# Fitting a minibinder to a strand edge of a DUF4489 protein

The target is a DUF4489 domain-containing protein from an unclassified Clostridium, and the sequence here may cover just one domain. Its site consists of an exposed strand edge, a neighboring strand rich in valines, and the loop between them.

Target sequence: MVQLPLVPGVPGIPITVAKVVVNTSCLHDPQIKLEFVMNIDIPANVTITNLTFQAFKFCNNMCKKTPVGPPWYFKNKFMAETNAIFSFFVYDCDISESKCCTYIVEATPYS

Starting binder, 83 residues: MEIEYRYEAFDDDRRLEIELNFPNYRVKVEFRIGKDGGRWYLRFRKRTFRKDKDEFINELYLYIYGDGTLEELEEFMREMISQ

Predicted structure:
């Protein structure tokens, strides 16, 4: 991750950390579970107190992304060099008629 | 980019593994179709590694359950690969 200056109380630039295109048009009443695992490495000279992860989907080539599940927080309490494996999962039970959706996970840094 | 793949099929189990070798990254994609509690499912797994040290970066799983058949899940798998 390229370091950017962070303003306390102001979200940093979201980074897309995962993406998959899913076409369920050939499936009847599909149920989708998405699970994400990331190797987080925060150098000691980077001021990040929180990484917020949020899954989204875009369906039918729409520009507006829709959140899937809740936000998930990785909190960096000690401001020292941090190396960790972080994981979470979400379910998508909101099946659209188009059934062609792109799922992404964004990570947003905070200071 | 170099592509390698392996496909296996047994009774109620189908497995496809794909390895994509980019200049700086290795991406391993795995599909598994199986049966759990009388229902067919598909698991997609994509792992990304930094190539020069084979260092793990991230992993995405996608599980799909439905009232579908093995044939429908195989079609779904083929469509995902063609993307």
């Amino acid at each position: 991750m390229v370091q950017l200056p962070l303003v306390p109380g102001v979200p940093g630039i979201p980074i897309t950390v995962a993406k998959v295109v899913v076409n369920t048009s050939c499936l009847h009443d599909p149920q989708i579970k998405l699970e994400f695992v990331m190797n987080i490495d925060i150098p000691a000279n980077v001021t990040i107190t929180n990484l917020t992860f949020q899954a989204f989907k875009f369906c039918n080539n729409m520009c507006k992304k829709t959140p899937v599940g809740p936000p998930w927080y990785f909190k960096n309490k000690f401001m020292a060099e941090t190396n960790a494996i972080f994981s979470f999962f979400v379910y998508d039970c909101d099946i659209s008629e188009s059934k062609c959706c792109t799922y992404i996970v964004e990570a947003t840094p905070y200071s | 980019m170099e592509i390698e793949y392996r496909y296996e099929a047994f009774d109620d189990d189908r497995r496809l593994e794909i390895e994509l070798n980019f200049p700086n990254y290795r991406v391993k994609v795995e599909f598994r179709i199986g049966k759990d509690g009388g229902r067919w499912y598909l698991r997609f797994r994509k792992r990304t590694f930094r190539k020069d040290k084979d260092e793990f970066i991230n992993e995405l799983y996608l599980y799909i359950y439905g009232d579908g058949t093995l044939e429908e899940l195989e079609e779904f798998m083929r469509e995902m690969i063609s993307q």

All the structures here are computer models, and every effect on binding is predicted from them rather than measured.

The binder's fifth strand pairs with the target's backbone from Gln31 to Asn39, while its helix lies against the loop around target Cys26 and Leu27. Each variant is made from the template, meaning the best design so far. Residues belong to the binder unless marked as the target's.

## The target's loop and the strand beside it

Can we change Glu75 to Arg without worrying about losing binding? Yes, binding is predicted to improve, and this variant becomes the template. Both side chains rest against target Cys26 from the helix, so the contacts do not explain the gain. A more positive helix may suit a loop that carries target Asp29.

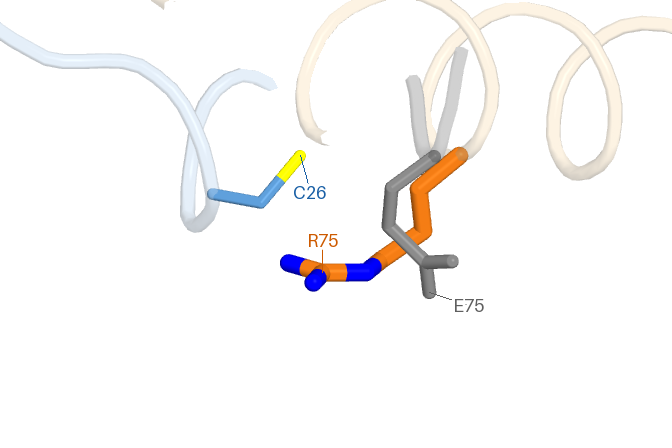
Glu75 to Arg beside target Cys26, with the old side chain gray, the new one orange and the target blue. Here and below, any dashes link polar atoms that lie close in one sampled model; the description keeps to bonds found in a majority of the models.

Would Asp67 to Lys, together with Glu79 to His, hurt the binder's grip? Yes, predicted binding weakens, and the template stays. Lys67 keeps the backbone hydrogen bond to target His28 and removes a negative charge near target Asp29. However, His79 loses the glutamate's hydrogen bond to target Asn23, and Arg75 leaves target Cys26. These losses may outweigh both the charge relief and a new bond from Glu72 to target His28.

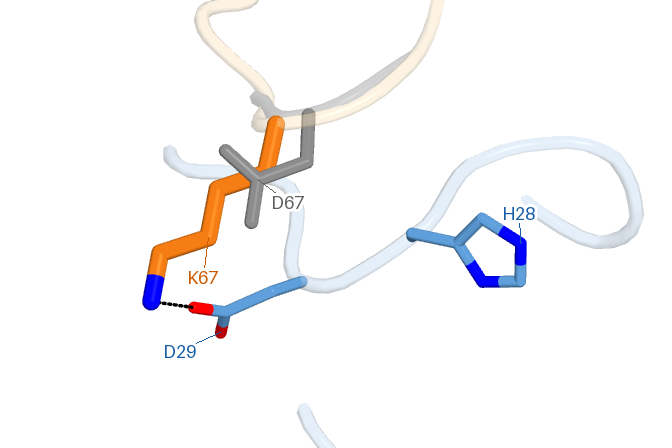
Asp67 to Lys, with target His28 and Asp29.

Would Ile64 to Lys be a gain or a loss? A large predicted loss. The lysine still meets target Leu27 and also reaches target Pro30, but nearby Leu62 shifts from target Val22 to target Ile32. The likely cost is putting a charge among nonpolar side chains, where water cannot easily stabilize it.

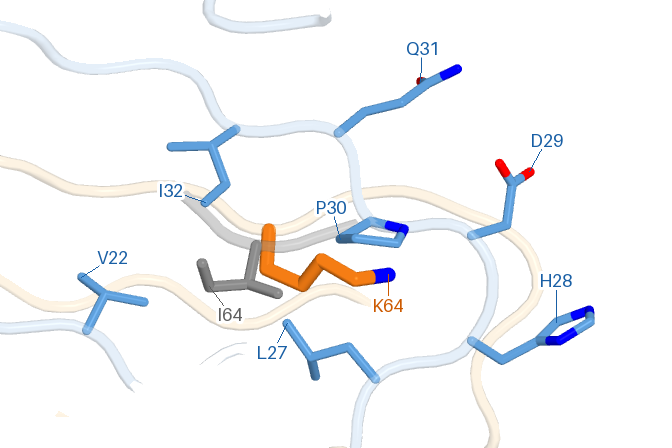
Ile64 to Lys among target Val22, Leu27, Pro30 and Ile32.

Can we safely combine Tyr63 to Ile with Met80 to Arg? No, binding is expected to drop sharply. In the template, Tyr63 pairs with the backbone of target Lys33 and lies against that residue, while Met80 grazes target Val20 and Val21. The variant cannot be placed reliably on the target, so we have no new contacts to read and cannot blame either edit alone.

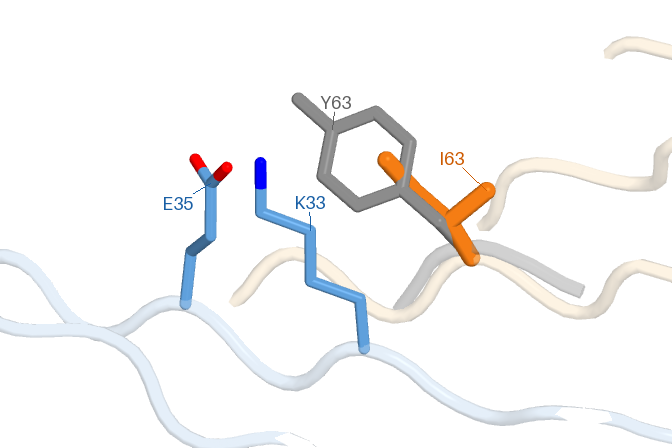
Tyr63 to Ile, with target Lys33 and Glu35.

Would Tyr65 to Ser loosen the binder's hold? Yes, modelled binding is weaker. The backbone hydrogen bond to target Gln31 survives, while on the helix Arg75 loses target Cys26 and Leu73 finds target Leu27. That exchange offers no clear explanation for the result.

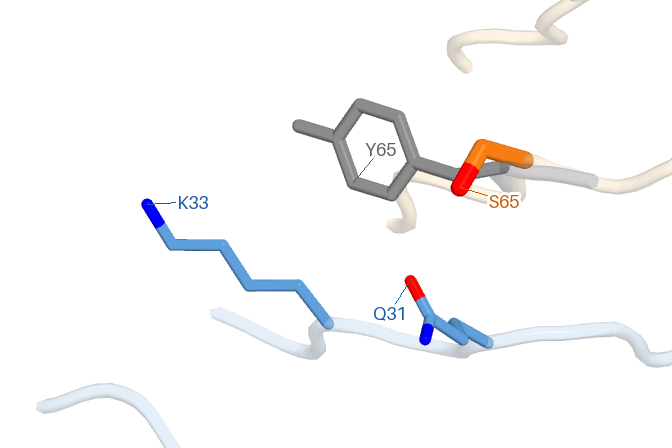
Tyr65 to Ser near target Gln31 and Lys33.

Is Asp67 to Lys with Phe76 to Val a gain or a loss? A predicted gain, and both edits enter the template. Lys67 removes the like-charge pairing with target Asp29, though the backbone bond to target His28 goes too. Val76 keeps target Leu27 but gives up the ring's contacts with target Val22 and Asn23.

The smaller residue may let its neighbors settle in, since Met80 now meets target Val22, Leu73 meets target Leu27, and Leu62 meets target Ile32. Neither edit is tested alone, so the credit belongs to the pair.

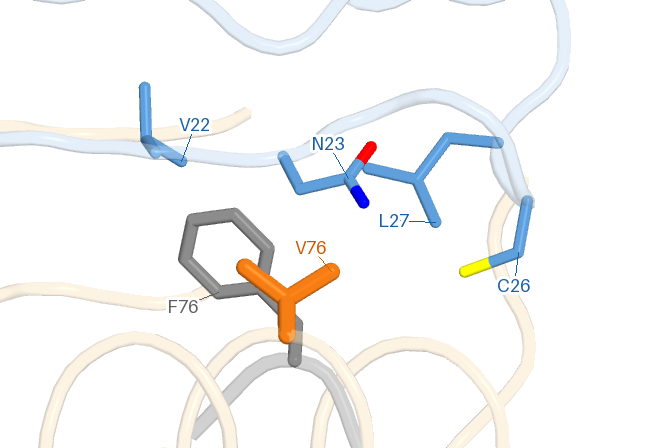
Phe76 to Val, with target Val22, Asn23, Cys26 and Leu27.

## The two faces of the shared sheet

Can we trim Phe44 to Ala without losing binding? No, the prediction is weaker binding. On the fourth strand, Phe44 reaches target Val20, whereas alanine makes no lasting contact. Leu62 picks up that valine, but apparently cannot replace the cover the ring provides.

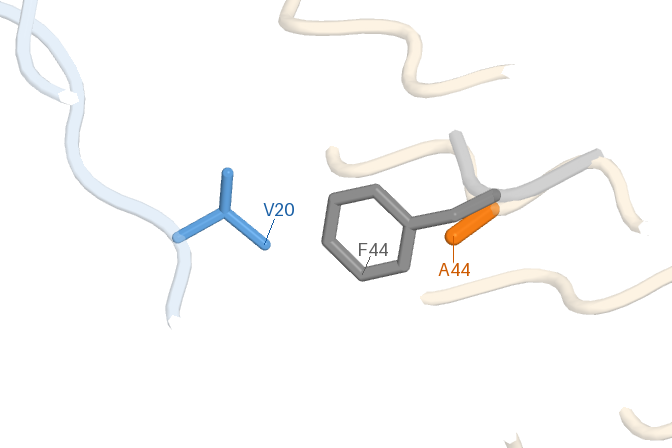
Phe44 to Ala opposite target Val20.

Would Tyr61 to Lys with Glu72 to Leu hurt the grip? No, binding is expected to hold steady, and the template is unchanged. Lys61 keeps the tyrosine's contacts with target Glu35 and adds a salt bridge, while Leu72 sits more closely against target Cys26. Other contacts come and go, including the loss of Met80's contact with target Val22, so the changes may cancel.

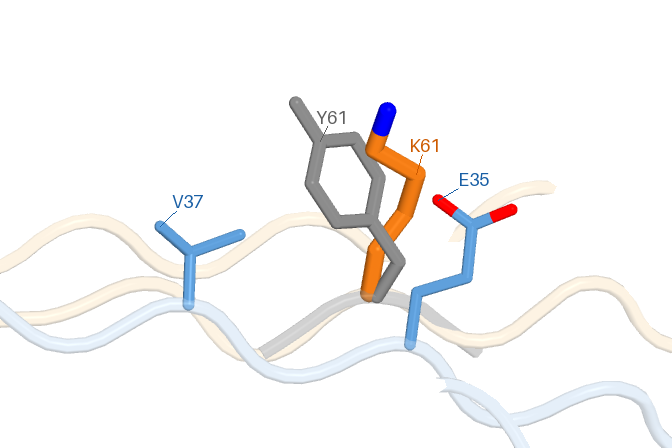
Tyr61 to Lys, with target Glu35 and Val37.

Does Tyr63 to His bring a gain or a loss? A computed loss. Histidine preserves the backbone pairing with target Lys33 but no longer lies snugly against it. A tyrosine ring can cover the hydrocarbon stem of a lysine, and the smaller, more polar ring probably does this less well.

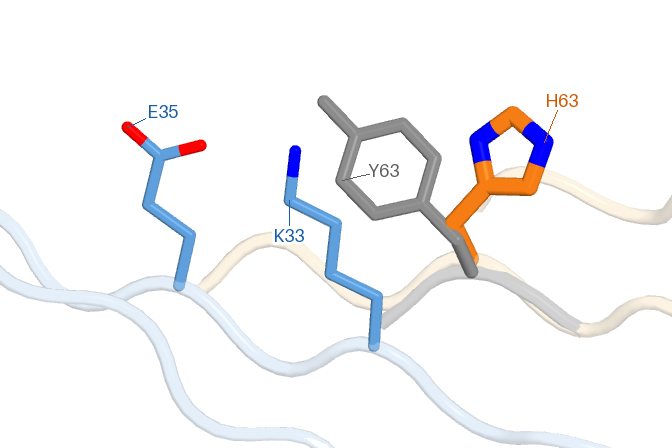
Tyr63 to His beside target Lys33 and Glu35.

Can we order Glu59 to Lys with Ile64 to Phe and count on keeping binding? No, predicted binding falls steeply. Lys59 retains both the backbone bond and the packing with target Val37. Phe64 presses on target Val22, Thr24 and Ile32, which isoleucine only brushes in this template. More contact need not mean a better fit: the ring may crowd the site, or the charge reversal may be costly, and the contacts do not settle which.

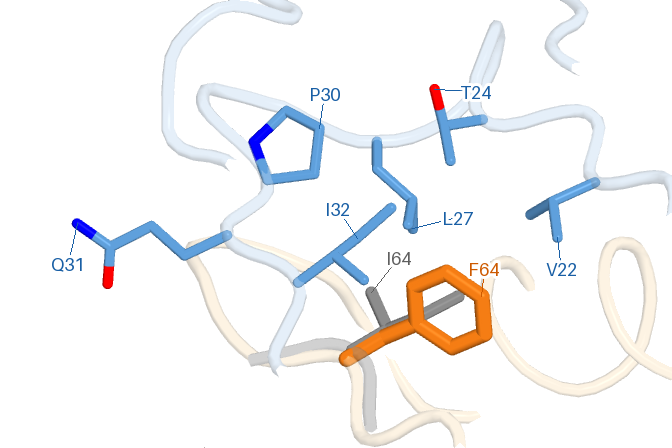
Ile64 to Phe among target Val22, Thr24, Leu27 and Ile32.

Would Phe56 to Met with Val76 to Gly weaken the hold? Yes, by a wide predicted margin. Met56 keeps the backbone bond to target Asn39 but loses the ring's fit against target Val37, Asn39 and Ile85. Gly76 lets go of target Leu27, and glycine also tends to destabilize helices. Nonpolar contact disappears at both ends of the interface, and either loss could matter.

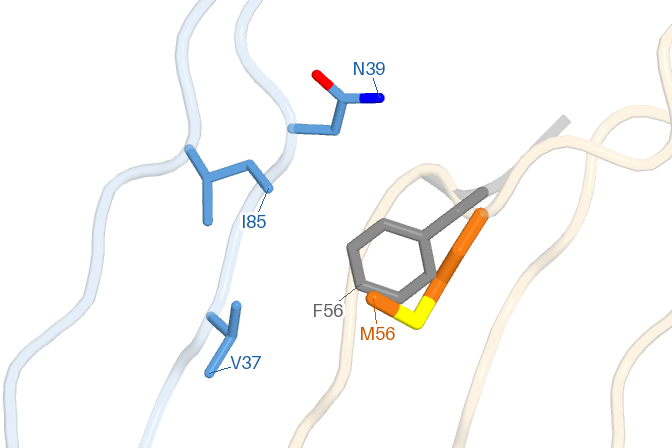
Phe56 to Met, with target Val37, Asn39 and Ile85.

Would Asn58 to Phe with Glu59 to Tyr be a gain or a loss? A large loss in the model. Phe58 still touches target Phe36, but lacks the asparagine's contact with target Met38 and its hydrogen bond to the backbone of target Val17. Tyr59 loses the backbone pairing with target Val37 and only skims target Glu35. This suggests that the bulkier pair displaces this stretch of strand.

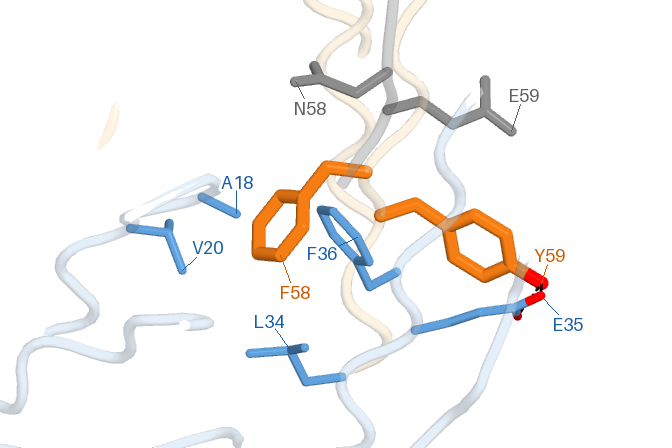
Asn58 to Phe and Glu59 to Tyr, with the old binder laid onto the new pose near target Ala18, Val20, Leu34, Glu35 and Phe36.

Can we make Glu55 to Met and Leu60 to Arg at no cost? No, binding is predicted to be far weaker. Met55 removes a negative charge near target Asp41. Arg60, though, keeps only target Phe36, losing the leucine's contacts with target Ala18 and Val20, and Asn58 loses its bond to target Val17. A charge in this nonpolar patch is the likelier culprit, although the variant does not isolate it.

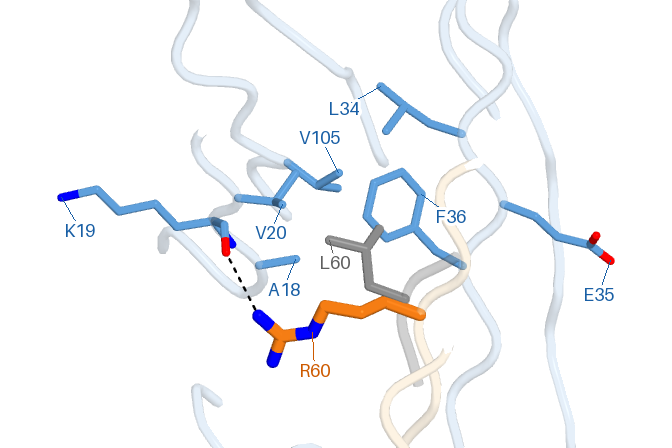
Leu60 to Arg among target Ala18, Val20, Leu34 and Phe36.

## The loop and the charged residues along the edge

Would Tyr65 to Ser, now with Leu73 to Met, hurt the grip? No, it is predicted to improve it, and the template takes both edits. Ser65 keeps the backbone bond to target Gln31, and Met73 stays on target Leu27. Elsewhere, Arg39 gains a salt bridge to target Asp29 and a hydrogen bond to its backbone, which may outweigh contacts lost by Asn58, Leu60 and Tyr63.

Recall that Ser65 alone fares worse on an earlier template. The difference could come from Met73 or from the edits adopted in between.

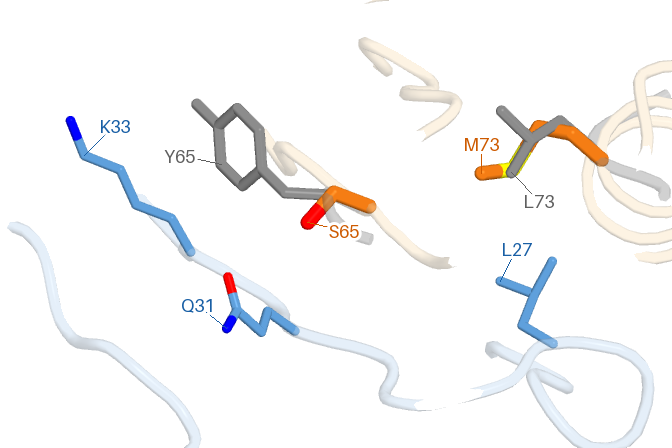
Tyr65 to Ser and Leu73 to Met, with target Leu27, Gln31 and Lys33.

Is Glu55 to Leu with Tyr61 to Arg a gain or a loss? Neither, by prediction, so the template stays. Leu55 removes the like charge near target Asp41, and Arg61 adds a salt bridge to the existing contacts with target Glu35. Both changes sound helpful, but water may screen these charges enough that little is gained.

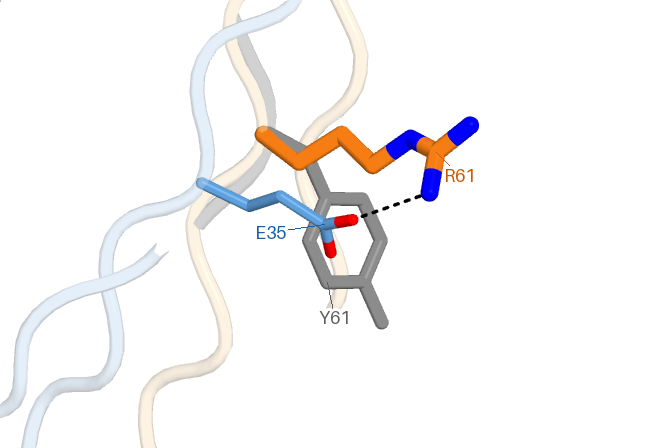
Tyr61 to Arg facing target Glu35.

Can we pair Tyr61 to Arg with Lys67 to Arg without losing binding? Yes, computed binding stays about level, and the template is again unchanged. Arg67 meets target His28 just as lysine does in this template, through a backbone bond and close packing. Arg61 once more forms the salt bridge to target Glu35, with no evident net benefit.

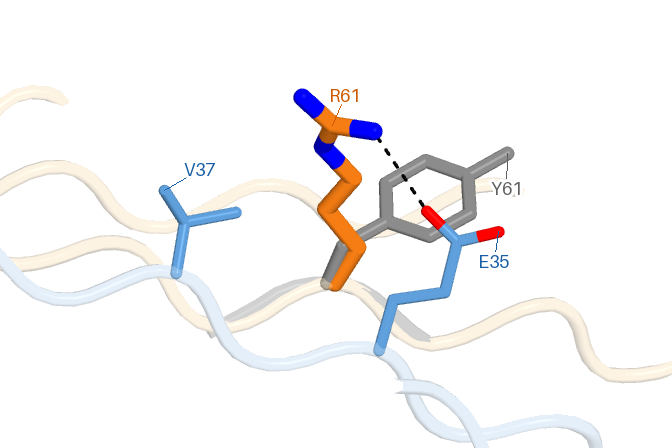
Tyr61 to Arg, with target Glu35 and Val37.

## The whole interface

The best design carries Tyr65 to Ser, Asp67 to Lys, Leu73 to Met, Glu75 to Arg and Phe76 to Val. Its interface is modelled with confidence, and its predicted binding is far better than that of the starting binder.

Final sequence: MEIEYRYEAFDDDRRLEIELNFPNYRVKVEFRIGKDGGRWYLRFRKRTFRKDKDEFINELYLYISGKGTLEEMERVMREMISQ

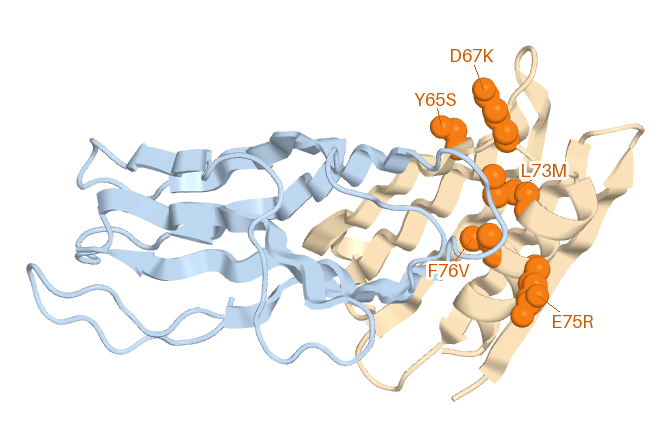
The final complex, with the target pale blue, the binder pale orange and the side chains that differ from the start as orange spheres.

So what does this target want? The predictions favor a binder strand that pairs along the target's edge from Gln31 to Asn39, backed by nonpolar side chains. Phe44, Leu60, Leu62 and Ile64 cover target Ala18, Val20, Val22, Ile32 and Leu34, while Phe56 lays a ring over target Val37 and Ile85. Tyrosine is preferred at binder position 63, whereas position 61 accepts Tyr, Lys or Arg.

Around the target's loop, the predictions favor a more positive binder, with Arg75 and Lys67 replacing acids, and with Met73 and Val76 against target Leu27. Of the adopted edits, only Arg75 shows a benefit alone.

They argue against charges in the nonpolar patch at binder positions 60 and 64, and against shrinking the rings at 44, 56 and 63. Glycine at 76, arginine at 80 and added rings at 58, 59 or 64 also look risky, though many of these warnings rest on paired edits.